A binder to this site on the Ig-like C2-type domain of human cell adhesion molecule 2 has to cover a nonpolar, proline-rich stretch while also accommodating lysines, glutamates and exposed backbone groups. The binder here is a nanobody (VHH), and both chains are numbered sequentially, without an antibody numbering scheme.

Target sequence: PSVKIIPSTPFPQEGQPLILTCESKGKPLPEPVLWTKDGGELPDPDRMVVSGRELNILFLNKTDNGTYRCEATNTIGQSSAEYVLI

Starting nanobody: QVQLVESGGGLVQPGGSLRLSCAASGFTFDKYSMNWVRQPPGKGLEWVSDIEGNTGEKTYADSVEGRFTIIRDNDKKMVYLQMTSLKTEDTAVYYCARGYKYDSNGYYDGSLVYEGQGTQVTVSS

Computed backbone of the complex, before any changes:
């Protein structure tokens, strides 16, 4: 698959920021990108800010663990990737 | 449990070459794509290359295409990154990451998994 989620750090830590970027071949995807967590809407929209193809978690909580998914919105082919945060 | 150990980094001059190694254990190595991802000083992670487990298909970021080659050895459970024509912009800690699983049912979407400390590559005159 060509789509990947690239975190800003290999080892996220509680209390620190984390940026997830939805990319293809090392380049951010074209807008728009839908972000979900565990199959649903992102929690806490003031702390989890979507900017284009980036999901910016301003500071990590213990409750942020889970599976994050980005999906491209075009209708020709389905492009998605997952990131598991522990 | 997954273990990934990167090695082979060092100090080289611009135009030089290095080969990075990643030793993997704790998973069915041949069923996963493997990736190289780097972190330049003071910056976030930058994806470099991947190689499919099943097909052996390779992809590269535009910034390294033509200069870097990803190689896997399923028997030894090793991934390599052969780097040539190195530039100062290639200076980074390089991480090996386990990617998507592929089996008889097709791809499973999976996150990149990082376990090692990385290996430092410094390109400086």
């Amino acid at each position: 698959p060509s789509v990947k989620i690239i975190p800003s750090t290999p080892f996220p830590q509680e209390g620190q920021p984390l940026i997830l970027t939805c990319e293809s071949k090392g380049k951010p995807l074209p807008e728009p990108v839908l972000w979900t967590k565990d199959g649903g809407e992102l929690p806490d929209p003031d702390r989890m800010v979507v900017s284009g193809r980036e999901l910016n978690i301003l500071f990590l909580n213990k409750t942020d663990n889970g599976t994050y998914r980005c999906e491209a919105t075009n209708t020709i082919g389905q492009s998605s990737a997952e990131y598991v945060l522990i | 449990q997954v273990q990934l150990v990167e090695s082979g980094g060092g100090l080289v001059q611009p135009g030089g070459s290095l080969r990075l190694s990643c030793a993997a254990s704790g998973f069915t190595f041949d069923k996963y794509s493997m990736n190289w991802v780097r972190q330049p000083p003071g910056k976030g992670l930058e994806w470099v290359s991947d190689i499919e487990g099943n097909t052996g298909e390779k992809t590269y970021a535009d910034s390294v295409e033509g200069r870097f080659t990803i190689i896997r050895d399923n028997d030894k459970k090793m991934v390599y990154l052969q780097m040539t024509s190195l530039k100062t912009e290639d200076t980074a800690v390089y991480y090996c990451a386990r990617g998507y699983k592929y089996d008889s049912n097709g791809y499973y979407d999976g996150s990149l998994v990082y376990e090692g400390q990385g290996t430092q590559v410094t390109v400086s005159s």

All structures and outcomes are computed, with each verdict resting on a predicted interface and none on an experiment.

In the starting model, binder L45, Y95 and Y114 gather around the target stretch from P7 to F11, and binder W47 lies against target K4, I6, K25 and G26. Binder D50, D62 and D109 form salt bridges with target K4, K27 and R69, respectively, although D109 also sits near the like charge of target E82. Each mutant carries one substitution in the binder and is compared with the parent, the best design up to that point.

S111->D replaces a serine that rests against target Y83 and V84 and hydrogen bonds to the V84 backbone. The mutant ranks far lower than the parent. It has no reliable placement on the target, so its contacts are unknown, but a carboxylate is plausibly costly so close to the backbone and to target E82.

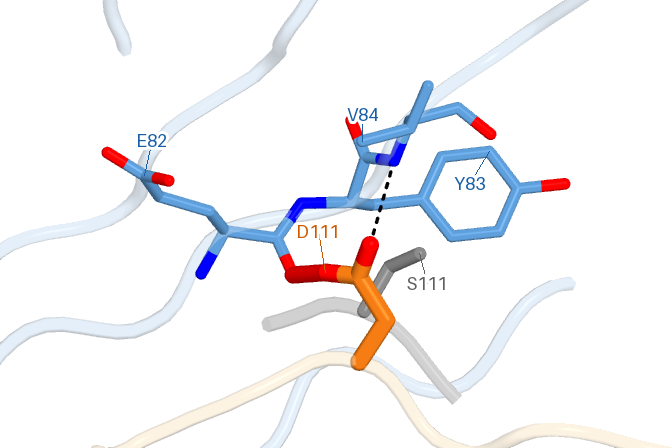
S111->D beside target E82, Y83 and V84, with the old side chain in gray, the new one in orange and target residues in blue. Each close-up shows one of several predicted models, with close polar atoms joined by dashes; the text goes by what most predictions agree on, which may be fewer bonds.

E57->Y exchanges a glutamate that makes no consistent contact with the target for an aromatic residue. The ranking is essentially unchanged, and the parent is kept. The tyrosine finds no lasting partner either, which suggests that this position lies outside the interface, although the hydrogen bond from binder S111 to target V84 disappears.

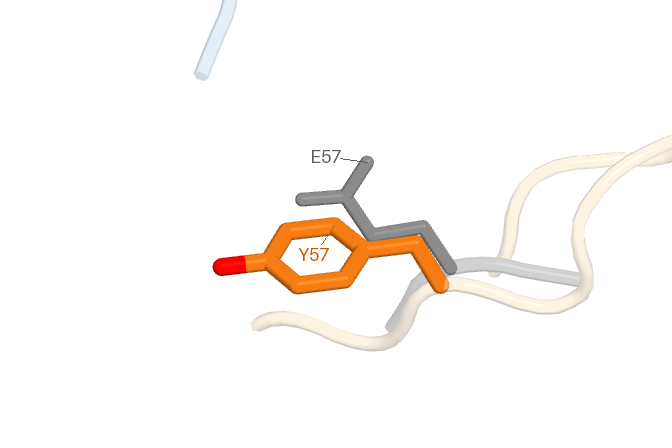
E57->Y, with no target residue near enough to be drawn.

Y114->V puts a small branched side chain in place of a ring that covers target P7, P10 and F11. The modelled interface deteriorates. Valine reaches only P10, and elsewhere binder D62 loses its packing against target K27, while binder Y100 and S111 lose their hydrogen bonds to the target backbone. Valine is probably too small to span this nonpolar patch.

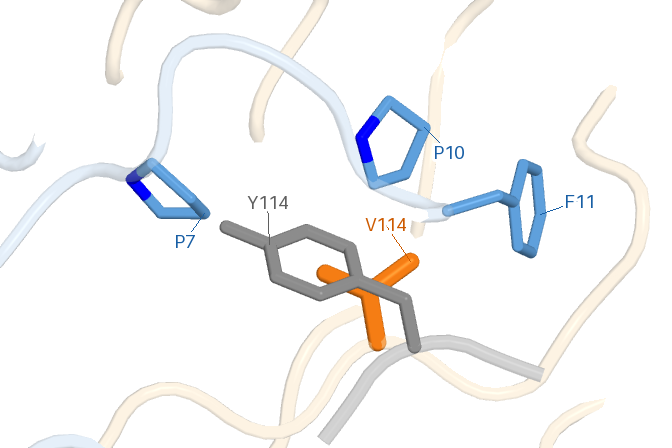
Y114->V beside target P7, P10 and F11.

Y114->S trades the same ring, and its contacts with target P7, P10 and F11, for a short polar side chain. This substitution is expected to reduce affinity sharply. No dependable binding mode emerges, likely because serine offers almost no nonpolar surface to the prolines and phenylalanine.

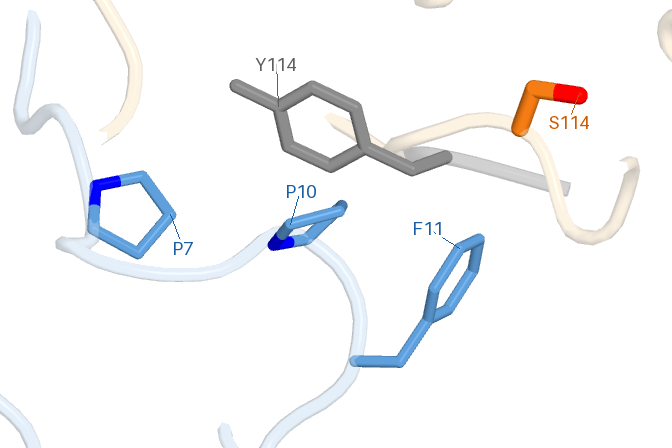
Y114->S overlaid on the parent's pose, with target P7, P10 and F11.

N35->Y enlarges a binder residue that only grazes target K4. The result ranks far worse, and the prediction cannot settle on an arrangement of the two chains. One possible reason is that the ring crowds the space where binder W47 and D50 meet that lysine.

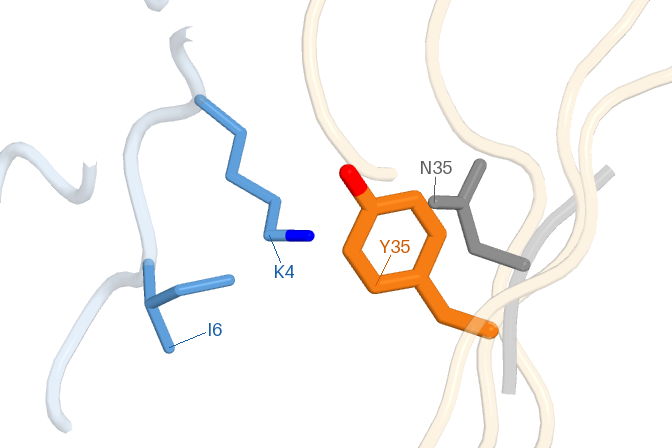
N35->Y near target K4 and I6.

S111->E introduces a longer acidic side chain where serine contacts target Y83 and bonds to the backbone of V84. The modelled interface deteriorates severely, leaving no trustworthy pose. Since the extra reach does not rescue what fails with aspartate, the site appears unsuited to the added charge, the added bulk or both.

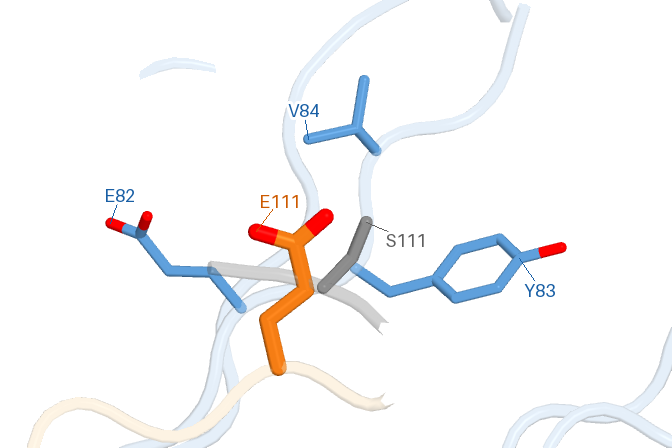
S111->E beside target E82, Y83 and V84.

Y114->L sets a sizeable aliphatic residue where tyrosine meets target P7, P10 and F11. It ranks much lower, and the nanobody's position becomes uncertain. Hydrophobicity alone seems insufficient here, perhaps because a flat ring fits against prolines better than a branched chain does. The contacts do not explain why leucine fares worse than valine.

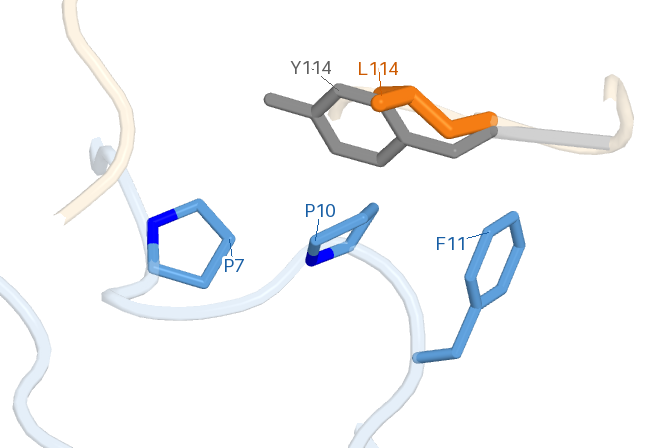
Y114->L superimposed on the parent's pose, with target P7, P10 and F11.

Y107->N removes a ring that leans on target P1. The mutant ranks about level with the parent and is not carried forward. Asparagine makes no persistent contact, and the binder loses both the Y100 hydrogen bond to target V3 and the packing of D109 against target E82. Binder Y108 now meets P1, however, and may compensate for its neighbour.

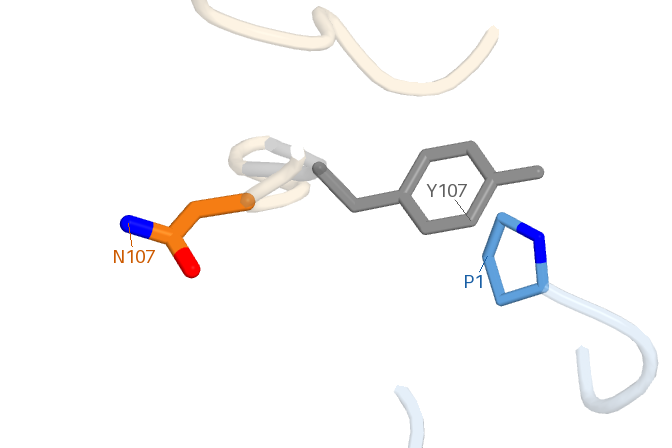
Y107->N next to target P1.

L112->V shortens a leucine in marginal contact with target I5 and I6. A large reduction in affinity is expected. The complex is too uncertain for contacts to be assigned, and the leucine's slight contacts hardly account for the effect. It may instead help shape the binder loop that presents S111 and Y114.

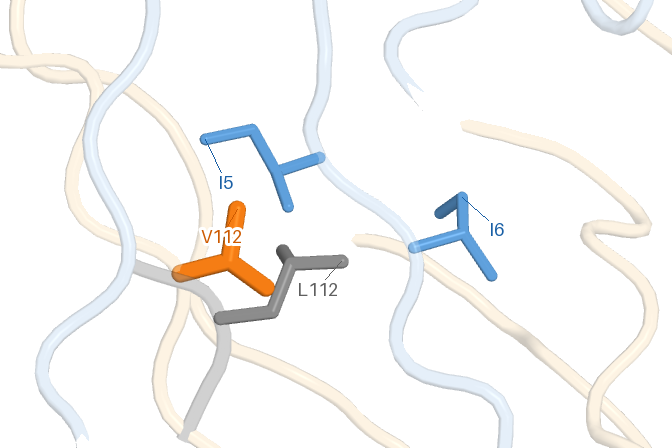
L112->V near target I5 and I6.

G110->Y adds a side chain where glycine only brushes target E82. The modelled interface improves, and this mutant becomes the parent. The tyrosine lies against target P1 and E82, and binder D109 is no longer close to the negative charge of E82, although the packing of binder D62 against target K27 and the bond from binder Y100 to target V3 are lost. The gain could reflect added contact, less repulsion or a less flexible loop.

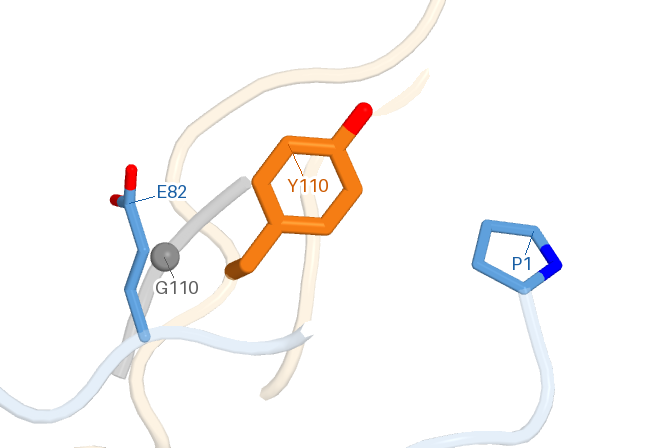
G110->Y with target P1 and E82.

S111->V, made on this new parent, puts a branched nonpolar residue in place of the serine that contacts target Y83 and V84 and bonds to the latter's backbone. The mutant ranks far worse and cannot be placed with confidence. Valine is uncharged, so the missing hydroxyl or the greater width is the likelier cause.

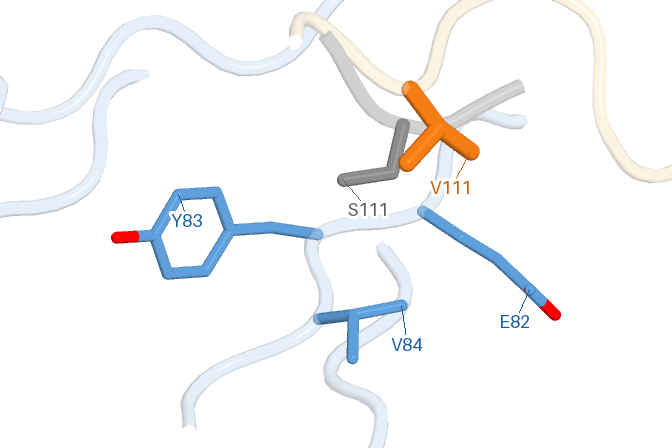
S111->V beside target E82, Y83 and V84.

Y114->F takes only the hydroxyl from the ring facing target P7, P10 and F11. The substitution is expected to enhance affinity, and it joins Y110 in the parent. Phenylalanine keeps the same partners, and binder D62 again lies against target K27. Together with the valine, serine and leucine results, this suggests that the patch favors an aromatic ring and has little use for a polar tip.

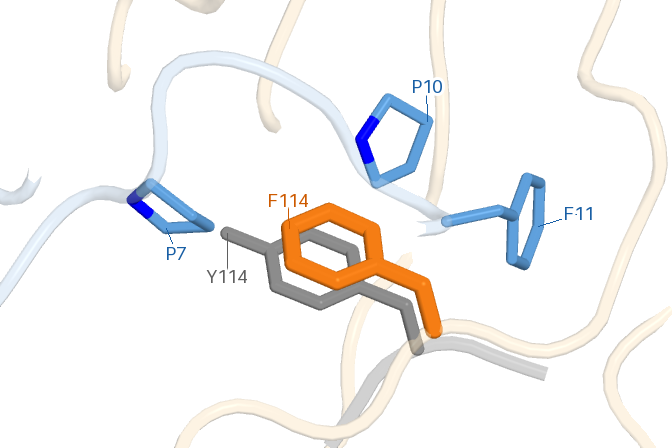
Y114->F beside target P7, P10 and F11.

L112->F enlarges a leucine that, in the current parent, makes only glancing contact with target I5, I6 and Y83. The modelled interface deteriorates greatly. The ring does settle against target K4 and I6, but binder S111 loses its hydrogen bond to target V84. With both a smaller and a larger residue ranking poorly, leucine's particular shape probably helps hold this loop in position.

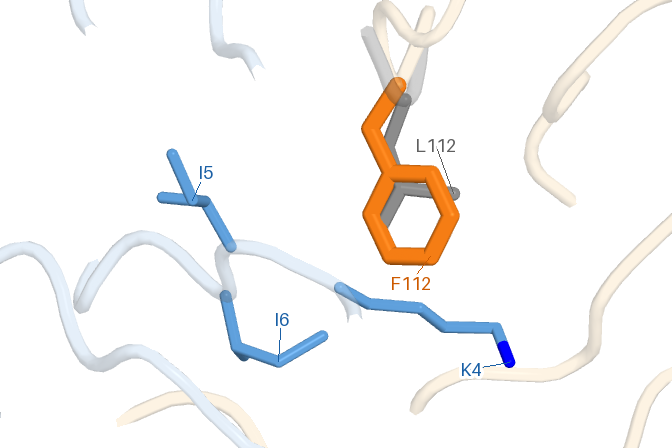
L112->F near target K4, I5 and I6.

D50->K reverses the charge of an aspartate that lies against target K4 and forms a salt bridge with it. The mutant ranks far below the parent, with no well-defined complex. The likely cause is that an attractive pair has been replaced by two neighbouring positive charges.

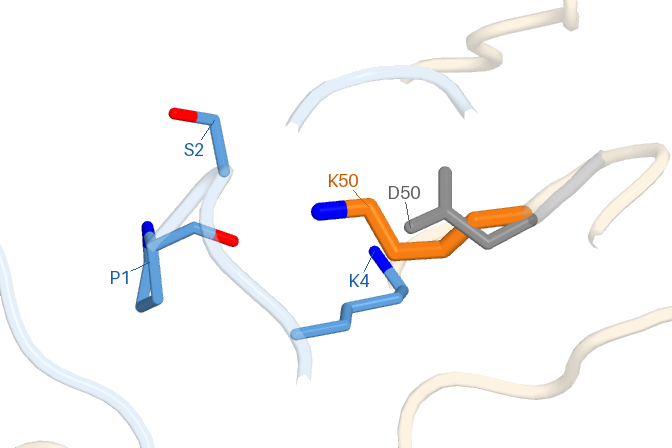
D50->K laid onto the parent's pose, with target P1, S2 and K4.

S111->T adds a methyl group to the serine that meets target Y83 and V84, keeping the hydroxyl. This mutant ranks lower. Threonine preserves those contacts and the hydrogen bond to the V84 backbone, so the contacts alone do not explain the decline. A tight space that suits a small hydroxyl-bearing residue would fit both this result and the heavier losses with valine and the acids.

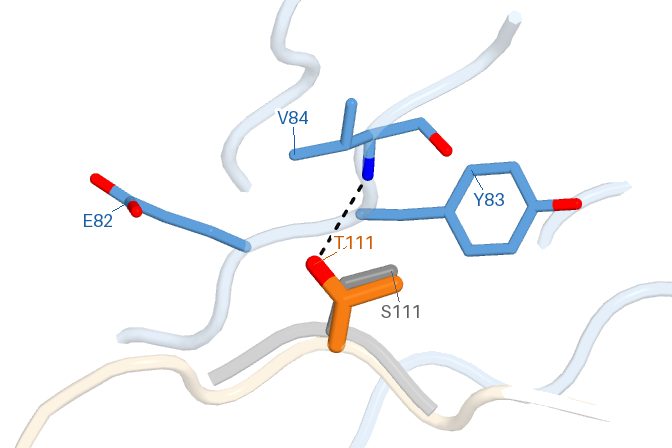
S111->T beside target E82, Y83 and V84.

Y110->N substitutes a small amide for the tyrosine, which in this parent rests against target E82. Predicted affinity is about the same, and tyrosine is retained. Asparagine contacts target A81 instead, while binder D62 loses its packing against target K27. The earlier gain at this position therefore seems to depend more on replacing glycine than on supplying a ring.

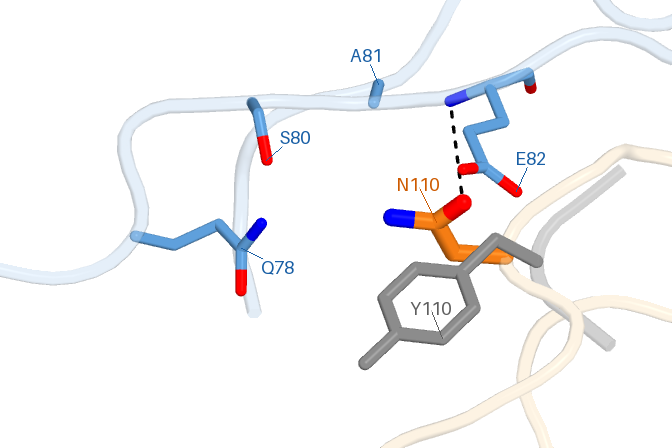
Y110->N with target Q78, S80, A81 and E82.

Y107->E places a negative charge where tyrosine touches target P1. It is expected to reduce affinity substantially. Glutamate has no stable target partner, and binder S111 loses its packing against target V84. Because asparagine is tolerated here, albeit in an earlier parent, the charge is a more probable cause than the missing ring, possibly through an effect on the loop that also carries binder D109.

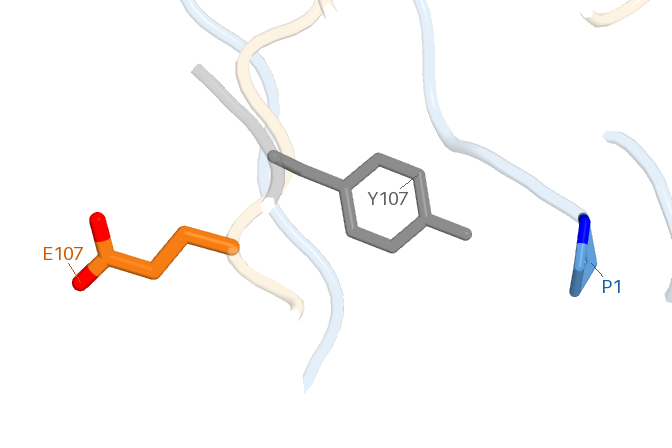
Y107->E next to target P1.

Y100->F removes the hydroxyl from another tyrosine in contact with target P1. The mutant ranks worse, and the parent stands. Phenylalanine still meets P1, and the hydrogen bond to target V3 is already absent from the parent, so the contacts give no clear reason. The same chemical change thus has opposite predicted effects at binder positions 100 and 114.

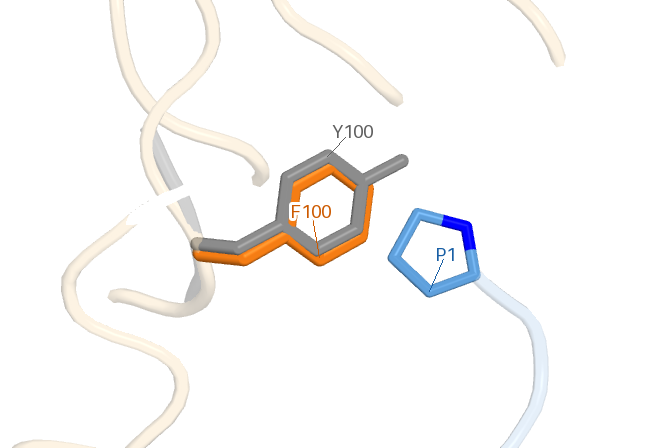
Y100->F next to target P1.

The best design overall carries G110->Y and Y114->F. It ranks far higher than the starting nanobody, and its interface is predicted with confidence.

Final nanobody: QVQLVESGGGLVQPGGSLRLSCAASGFTFDKYSMNWVRQPPGKGLEWVSDIEGNTGEKTYADSVEGRFTIIRDNDKKMVYLQMTSLKTEDTAVYYCARGYKYDSNGYYDYSLVFEGQGTQVTVSS

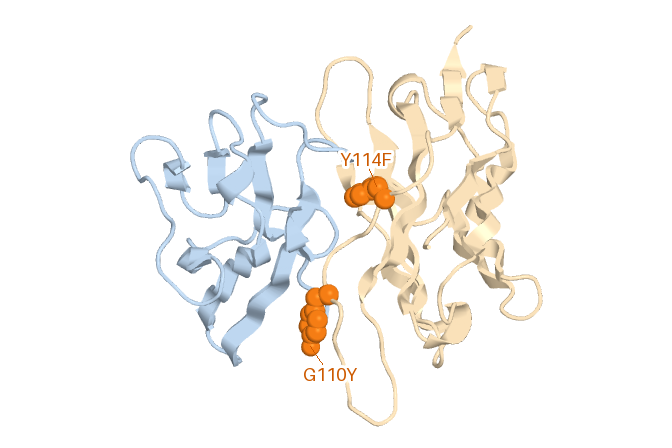
The final complex, with the target in pale blue, the binder in pale orange and the side chains that differ from the start as orange spheres.

For this target, the predictions favor an aromatic ring at binder position 114, preferably phenylalanine, over target P7, P10 and F11. They favor serine at 111 against target Y83 and V84, leucine beside it at 112, and aspartate at 50 opposite target K4. Near target E82, tyrosine at binder position 110 ranks above glycine, and asparagine does about as well. Tyrosine is preferred to phenylalanine at 100. Binder L45, which forms a backbone hydrogen bond with target S8, also carries the modelled interface along with binder W47, D62 and Y95, but none of these is tested by substitution.

The changes to avoid, by the same predictions, are aliphatic or small polar residues at 114, acidic or branched residues at 111, resizing the leucine at 112, a bulky ring at 35, a positive charge at 50 and a negative charge at 107. Light contact with the target is no assurance that a position is free to vary, since positions 35, 110 and 112 all begin with little contact and only 110 yields a better-ranked design.